Nanobody mutations against a Mydovirus DUF2829 protein

The target was a DUF2829 domain-containing protein from Mydovirus. Its site combined hydrophobic strand residues with neighbouring loops, one rich in aspartate, and an adjacent helix.

Target sequence: MKNVNALLEKAEKLVWAEIEKKVTKILLNERNAARGFICCMGGYFWIDSNGDAIDDRAWMNPVFNIFDKYDDAFKLTGIGWRWDLVNGEVVKTTDW

Starting nanobody (VHH): QVQLQESGGGLVQPGGSLRLSCSASGSIKVFPEMGWYRQALGKQRELVANINVMGKTNYIDSVKGRFTISRDNAKNMVYLQMNSLKPEDTAVYFCNAKGFPGPRSRDSEDYWGQGTQVTVSS

The predicted pose of the binder on its target:
């Protein structure tokens, strides 16, 4: 019988890769107000260049849909990641 | 379920100092913004200071240079250091934590503490 934990671990990595791909695309689009994305226990949100939370759902839905679908299985909001646009590059960290 | 608990209020003479503390407990570890509001007798609650997740602060003009807001994300604490207190600073001070705008947290209301009394009297 296959190791279910190994399969779940691989699936979780693919979910994170898709999250990172979509977050990167949104942050690199200079038409968006978003300059960062925070994923932490209790929720996830976009921030602007001042660090203030943004409520712009129309272009953010693809990332939020991933969280709606997979957070219960993988506890995606439990890790505490953030992504920031710094000098034209997306930087991923756990520094708060 | 988020609970905010203030401490550090009291009676102080003009020119004195107090440090307010607010601990946040429950299911939410990092808030987009935390802050302090105050309500003097017969007046509406007003912002005093806030701090966002990147540590950017904002103060109302009447407290600039005298009050300092800070946060400790690891302990889920926010602080207000109040120096050079004046009688007009007398109020109930409330800790506030903003809800998230995302789908699971987006309909969450702000979280408030019960308030702590600060009285500045000669």
């Amino acid at each position: 019988m296959k190791n279910v934990n190994a399969l779940l671990e691989k699936a979780e990595k693919l979910v994170w890769a898709e999250i990172e791909k979509k977050v990167t695309k949104i942050l690199l689009n200079e038409r968006n107000a978003a300059r960062g994305f925070i994923c932490c226990m209790g929720g996830y949100f976009w921030i602007d260049s001042n660090g203030d939370a943004i409520d712009d759902r129309a272009w953010m839905n693809p990332v939020f849909n991933i969280f709606d679908k997979y957070d219960d299985a993988f506890k995606l909001t439990g890790i505490g990641w953030r992504w920031d646009l710094v000098n034209g590059e997306v930087v991923k960290t756990t520094d708060w | 379920q988020v609970q905010l608990q203030e401490s550090g209020g009291g009676l102080v003479q003009p020119g004195g100092s107090l440090r307010l503390s607010c601990s946040a407990s429950g299911s939410i570890k990092v808030f987009p913004e935390m802050g302090w509001y105050r309500q003097a007798l017969g007046k509406q609650r007003e912002l005093v200071a806030n701090i966002n997740v990147m540590g950017k602060t904002n103060y109302i003009d009447s407290v600039k240079g005298r009050f300092t807001i800070s946060r400790d994300n690891a302990k889920n604490m926010v602080y207000l250091q109040m120096n050079s207190l004046k009688p007009e600073d007398t109020a109930v001070y409330f800790c506030n934590a903003k809800g998230f705008p995302g789908p699971r947290s987006r309909d969450s209301e702000d979280y408030w503490g019960q308030g702590t009394q600060v009285t500045v009297s000669s």

All structures and outcomes here were computed, so each verdict reflects a predicted interface and not a measured affinity. Residues are numbered sequentially along each chain, not by an antibody scheme.

At the start, the binder's CDR1 lay against target Cys40, Met41, Phe45 and Trp96. CDR2 met target Ile38, Ile47 and the Asn50–Asp52 loop, and CDR3 also covered target Phe45. Each mutant was made from and compared with the reference, the best design up to that point.

Mutant 1. F100W/R104I was predicted to bind far more weakly than the starting design. Binder Phe100 had rested on target Gly42, Gly43 and Phe45, while Arg104 had only grazed target Tyr44 and Asp68. The mutant could not be placed reliably, so neither mutation could be singled out.

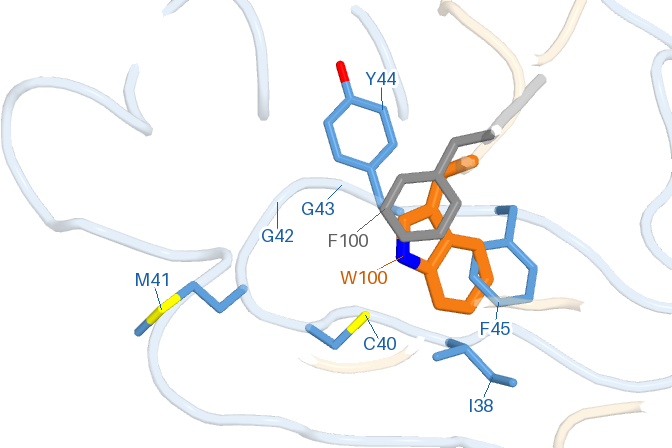
F100W laid onto the earlier pose near target Gly42, Gly43 and Phe45, with the old side chain gray, the new one orange and target residues blue. Dashes in these pictures mark polar contacts in a single prediction; a bond that most other predictions lack is treated as absent in the text.

Mutant 2. P32I/V53I scored far below the reference. Binder Pro32 had sat against target Phe45 and Ala53, and Val53 against target Ile38, Ile47 and Trp96. No dependable complex emerged although both replacements were nonpolar, suggesting that shape mattered at one or both positions.

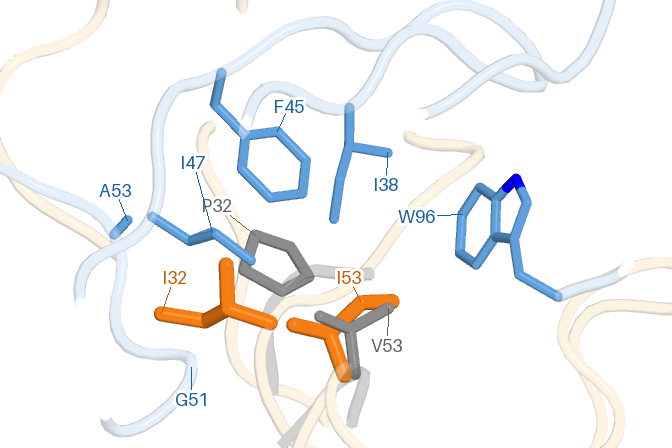
P32I/V53I with target Ile38, Phe45, Ile47, Ala53 and Trp96.

Mutant 3. With N52I/R104Y, predicted affinity fell steeply. Binder Asn52 had hydrogen-bonded to target Asp52 and the backbone of Asn50 and Gly51, which an isoleucine side chain cannot do. That probably mattered more than losing the marginal contacts of binder Arg104, but the mutant's placement was too uncertain to tell.

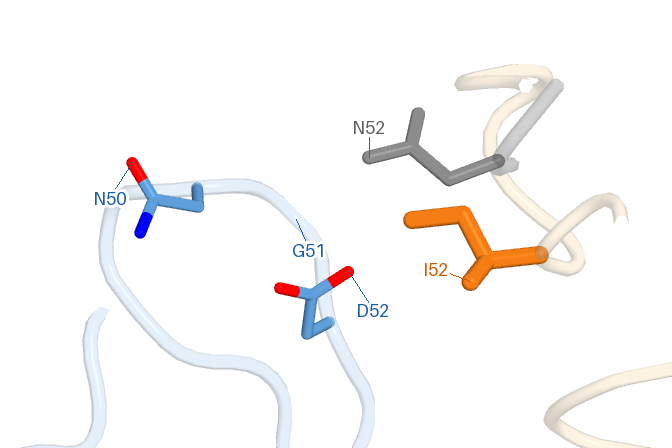
N52I beside target Asn50, Gly51 and Asp52.

Mutant 4. P101K/P103A was predicted to bind more tightly and became the reference. Binder Pro103 had lacked a steady partner, whereas Ala103 lay against target Tyr44 and hydrogen-bonded to it through its own backbone. Lys101 gave up proline's contacts with target Phe45, Ala53 and Ile54 and merely brushed Gly42. Binder Met54 gained target Arg35, and Phe100 traded target Gly42 and Gly43 for Ala53. Removing two prolines may have let CDR3 settle differently.

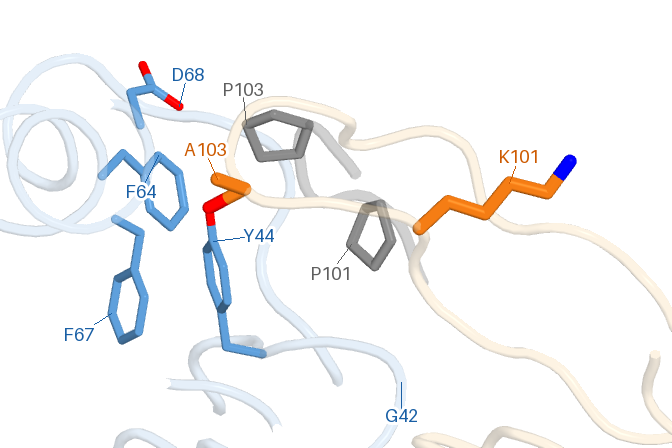
P101K/P103A near target Gly42, Tyr44 and Phe64, with the old binder laid onto the new pose.

Mutant 5. G26Y/R104G was predicted to destabilize the complex severely. Binder Arg104 had by now engaged the target helix, with hydrogen bonds to Asn61 and Asn65, contact with Phe64 and a salt bridge to Asp68. Binder Gly26 had only skimmed target Met41. Losing the arginine seemed the likelier cause, though the mutant gave no trustworthy pose.

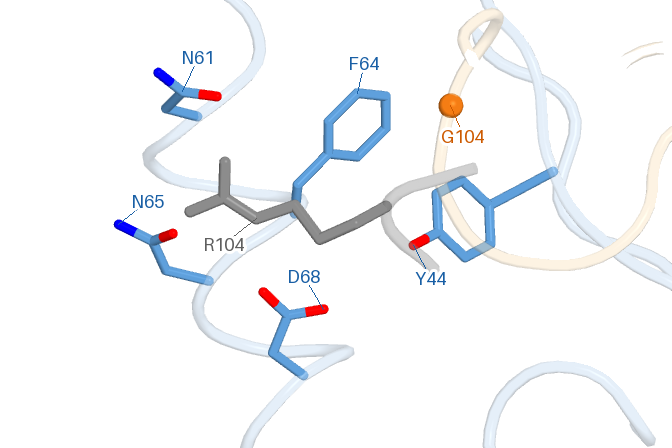
R104G laid onto the earlier pose, with target Asn61, Phe64, Asn65 and Asp68.

Mutant 6. Predicted affinity rose with V30R, which was carried forward. Binder Val30 had touched target Cys40 and Trp96; Arg30 instead lay along target Met41 and hydrogen-bonded to its backbone. Binder Lys29 left Met41 to take over valine's former partners, while Ser27 exchanged a backbone bond with target Gly42 for contact with Met41. Arginine's long stem and polar tip plausibly suited both the side chain and backbone of that methionine.

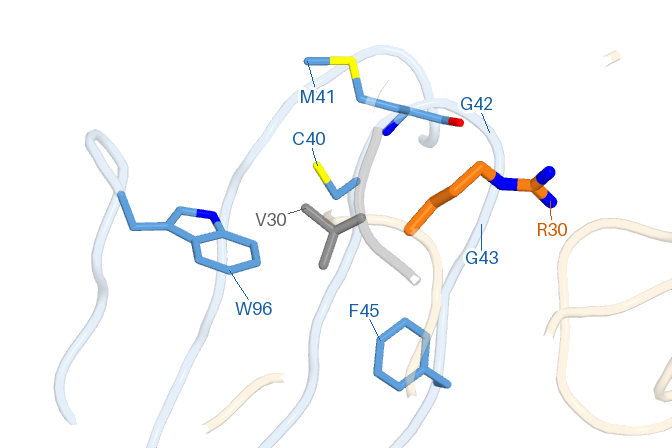
V30R among target Cys40, Met41, Gly42 and Trp96.

Mutant 7. R30N scored far below the new reference. Binder Asn30 kept both kinds of interaction with target Met41 and added contact with Cys40, so the contacts did not explain the drop.

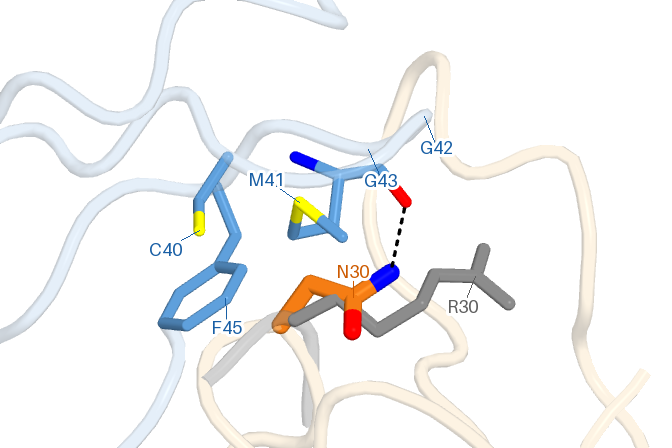
R30N beside target Cys40, Met41 and Gly42.

Mutant 8. R30F/M54E was predicted to bind more weakly. Binder Phe30 covered target Cys40, Met41 and Trp96 but lacked arginine's hydrogen bond. Glu54 formed salt bridges with target Arg35 and Arg82 while losing methionine's contact with Ile47. The pose shifted, bringing CDR3 to target Asp56 and costing binder Ser27, Lys29 and Asn52 some packing. The new charge pairs apparently did not cover the losses.

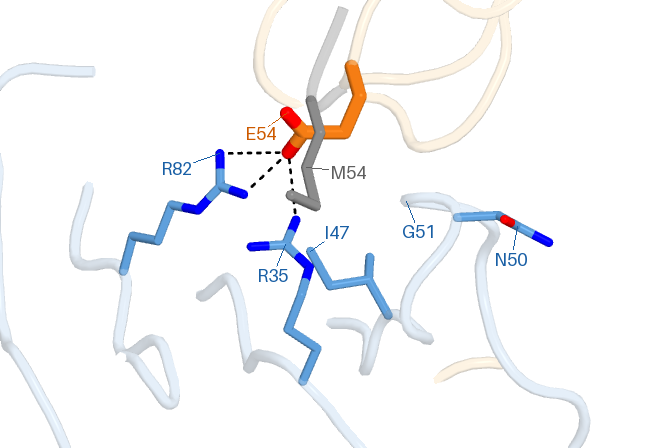
M54E with target Arg35, Ile47, Gly51 and Arg82.

Mutant 9. For V53W/R104L, predicted affinity fell sharply. Binder Val53 had fitted against target Ile38, Phe45 and Ile47, where tryptophan may have been too bulky. Leucine also could not reproduce the salt bridge from binder Arg104 to target Asp68. No reliable arrangement was found to check either explanation.

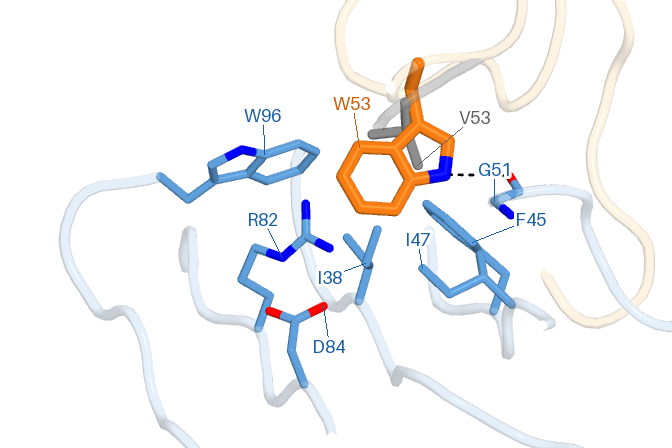
V53W among target Ile38, Phe45, Ile47 and Trp96.

Mutant 10. K56N/A103E scored about level with the reference and was not kept. Binder Lys56 had only just reached target Asn50, and Asn56 hydrogen-bonded to that residue's backbone. Glu103 lost alanine's contact with target Tyr44. The effects may have cancelled, or both may have been small.

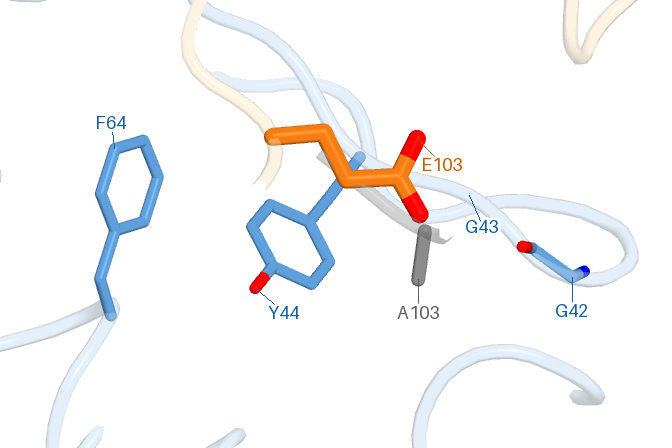
A103E near target Tyr44 and Phe64, with the old binder laid onto the new pose.

Mutant 11. M54K was predicted to destabilize the complex. Binder Lys54 retained target Ile47 and Gly51 but lost Arg35, although the backbone of binder Val53 gained a hydrogen bond to target Arg82. A positive charge near these arginines was probably less suitable than neutral methionine.

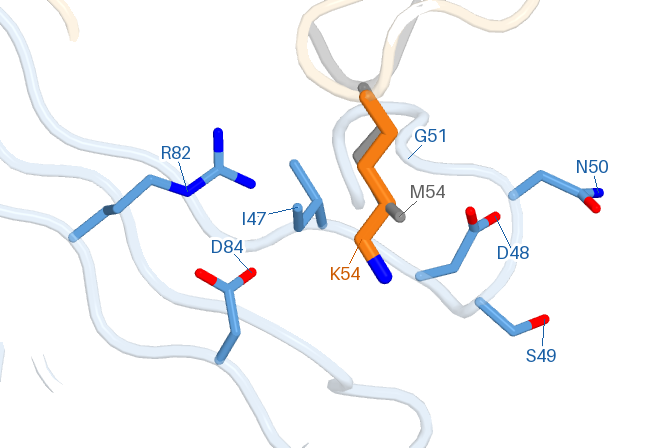
M54K beside target Ile47, Gly51 and Arg82.

Mutant 12. S27T/R106G was predicted to bind much more weakly. Binder Gly106 lost arginine's salt bridge to target Asp56, and Thr27 made only glancing contact where serine had leaned on target Met41. In the shifted pose, binder Lys29 left target Cys40 and Trp96, and Arg30 moved its hydrogen bond from target Met41 to Trp96. Either mutation could have driven this rearrangement.

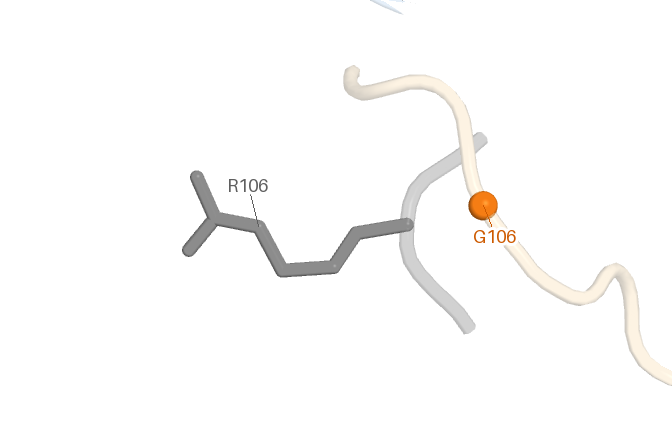
R106G with the old binder laid onto the new pose and no target residue close enough to draw.

Mutant 13. R30L/F100W scored far below the reference. Binder Leu30 touched target Cys40 and Met41 without arginine's hydrogen bond, while Trp100 kept target Phe45 and added Ala53. The extra nonpolar contact evidently did not compensate, but the two mutations' shares remained unknown.

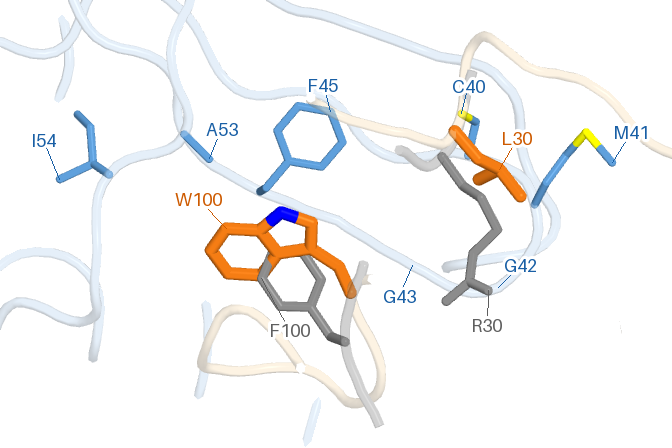
R30L/F100W with target Cys40, Met41, Phe45 and Ala53.

Mutant 14. K29F/V53I was predicted to destabilize the complex greatly. Binder Lys29 had lain against target Cys40 and Trp96 and bonded to the latter's backbone; Phe29 reached only Gly42. Binder Ile53 met target Trp96 in place of Ile47. As the pose moved, binder Arg30 and Asn52 lost hydrogen bonds to target Met41 and Gly51, respectively, which new contacts from binder Arg30 and Gly102 seemingly failed to offset.

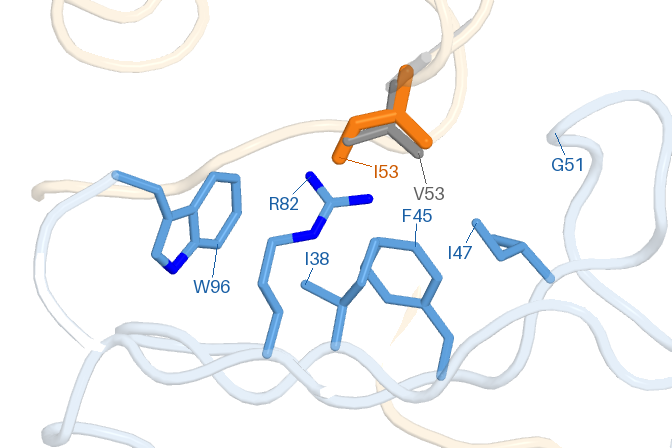
V53I among target Ile38, Phe45, Ile47 and Trp96.

Mutant 15. N52Y/A103V brought a large fall in predicted affinity. It replaced the binder amide bonded to the target's Asn50–Asp52 loop and the alanine resting on target Tyr44. The mutant had no convincing pose; tyrosine may have been too large to reproduce asparagine's close-range bonds.

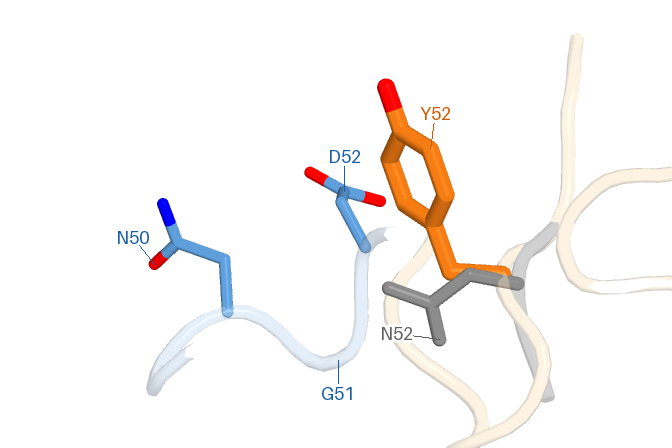
N52Y laid onto the earlier pose beside target Asn50, Gly51 and Asp52.

Mutant 16. R30D was predicted to bind more weakly. Binder Asp30 contacted target Cys40, Met41 and Gly42, hydrogen-bonding to the backbone of the last two, but binder Ser27 lost Met41 and Lys29 lost Cys40. Since aspartate cost less than neutral asparagine had, charge alone could not explain the preference for arginine.

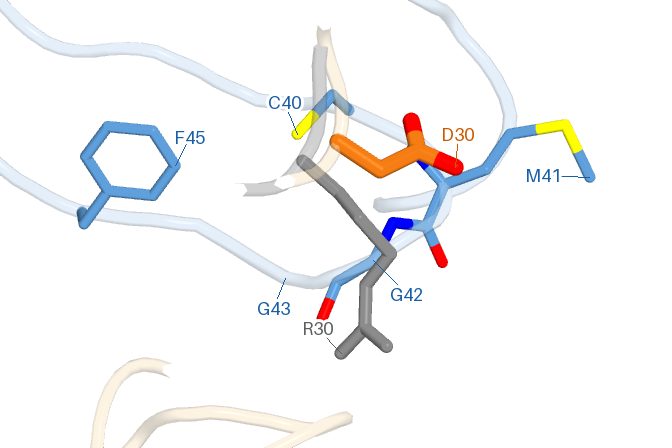
R30D with target Cys40, Met41 and Gly42.

Mutant 17. R30F/P32F scored far below the reference. Binder Phe30 left target Met41 for Ile38, Cys40, Phe45 and Trp96, while Phe32 kept proline's partners. Binder Lys29 moved from target Cys40 and Trp96 back to Met41, which binder Ser27 released. The added rings may have disrupted the arrangement of CDR1.

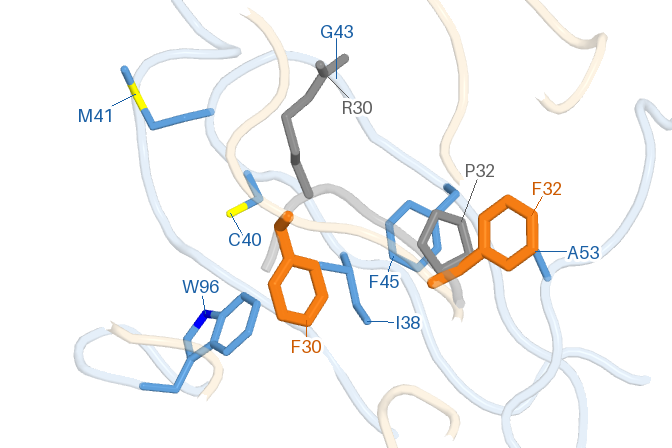
R30F/P32F among target Ile38, Cys40, Phe45, Ala53 and Trp96.

Mutant 18. N52D was predicted to bind far more weakly. This change alone, at the binder residue bonded to the target's Asn50–Asp52 loop, left no credible pose. Aspartate matches asparagine in size but lacks its side-chain hydrogen-bond donor, and its charge probably repelled target Asp52.

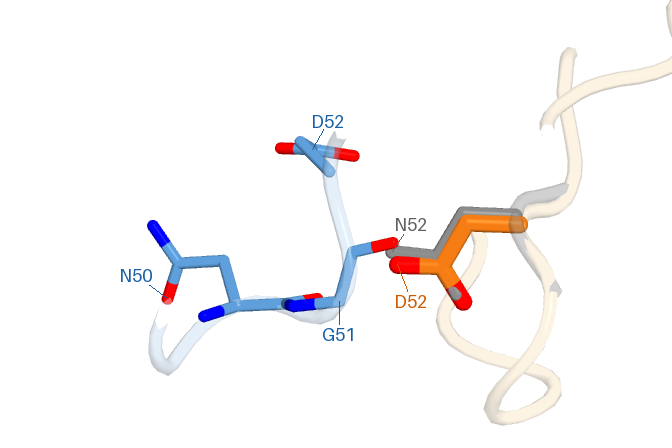
N52D laid onto the earlier pose near target Asn50, Gly51 and Asp52.

Mutant 19. F100R/K101P was predicted to stabilize the complex and became the reference. Binder Arg100 lay against target Phe45 as phenylalanine had. Lys101 had had no steady partner, whereas the restored proline met target Ala53 and Asp55. The backbones of binder Val53, Gly102 and Ala103 gained hydrogen bonds to target Arg82, Asp55 and Asp56, respectively. Proline may have braced CDR3 against the acidic loop, but neither mutation was tested alone.

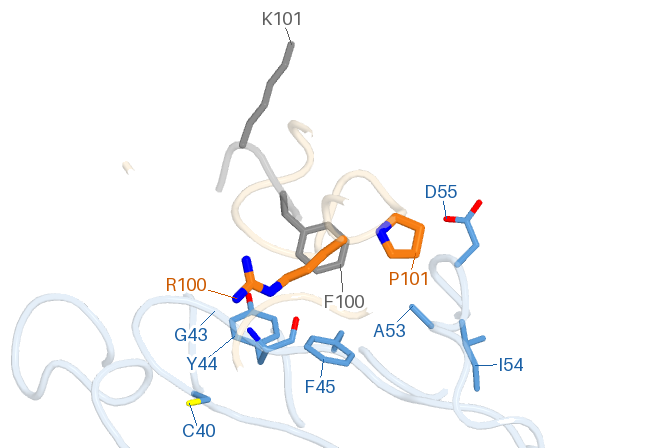
F100R/K101P near target Phe45, Ala53 and Asp55, with the old binder laid onto the new pose.

Mutant 19 was the best design overall. It differed from the start by V30R/F100R/P103A and scored far above it, with moderate confidence in the predicted interface.

Final sequence: QVQLQESGGGLVQPGGSLRLSCSASGSIKRFPEMGWYRQALGKQRELVANINVMGKTNYIDSVKGRFTISRDNAKNMVYLQMNSLKPEDTAVYFCNAKGRPGARSRDSEDYWGQGTQVTVSS

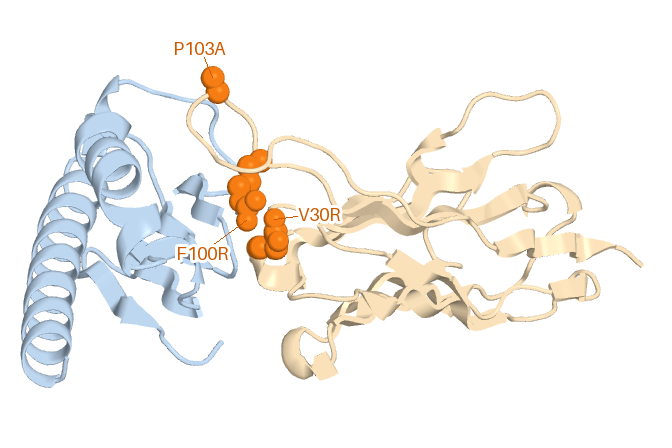
The whole final complex, with the target pale blue, the binder pale orange and side chains that differ from the start as orange spheres.

The predictions favored a binder that covered the target's hydrophobic strand residues and hydrogen-bonded to the flanking loops. Single mutations gave the clearest preferences: binder Asn52 as a compact, neutral donor to the target's Asn50–Asp52 loop, Arg30 as a long side chain along target Met41, and uncharged Met54 beside target Arg35 and Ile47.

Paired mutations suggested, less firmly, keeping binder Pro32 and Val53 small and nonpolar against target Phe45, and Lys29 against target Cys40 and Trp96. In the favored CDR3, Arg100 met target Phe45, Pro101–Ala103 followed target Asp55 and Asp56, and Arg104 tied into the target helix at Asp68. Designs scored lower when they added bulk at binder positions 32 or 53, put tryptophan at 100 or a charge at 54, or replaced Arg30, Asn52, Arg104 or Arg106. Extra hydrophobic contacts or salt bridges did not by themselves ensure higher predicted affinity.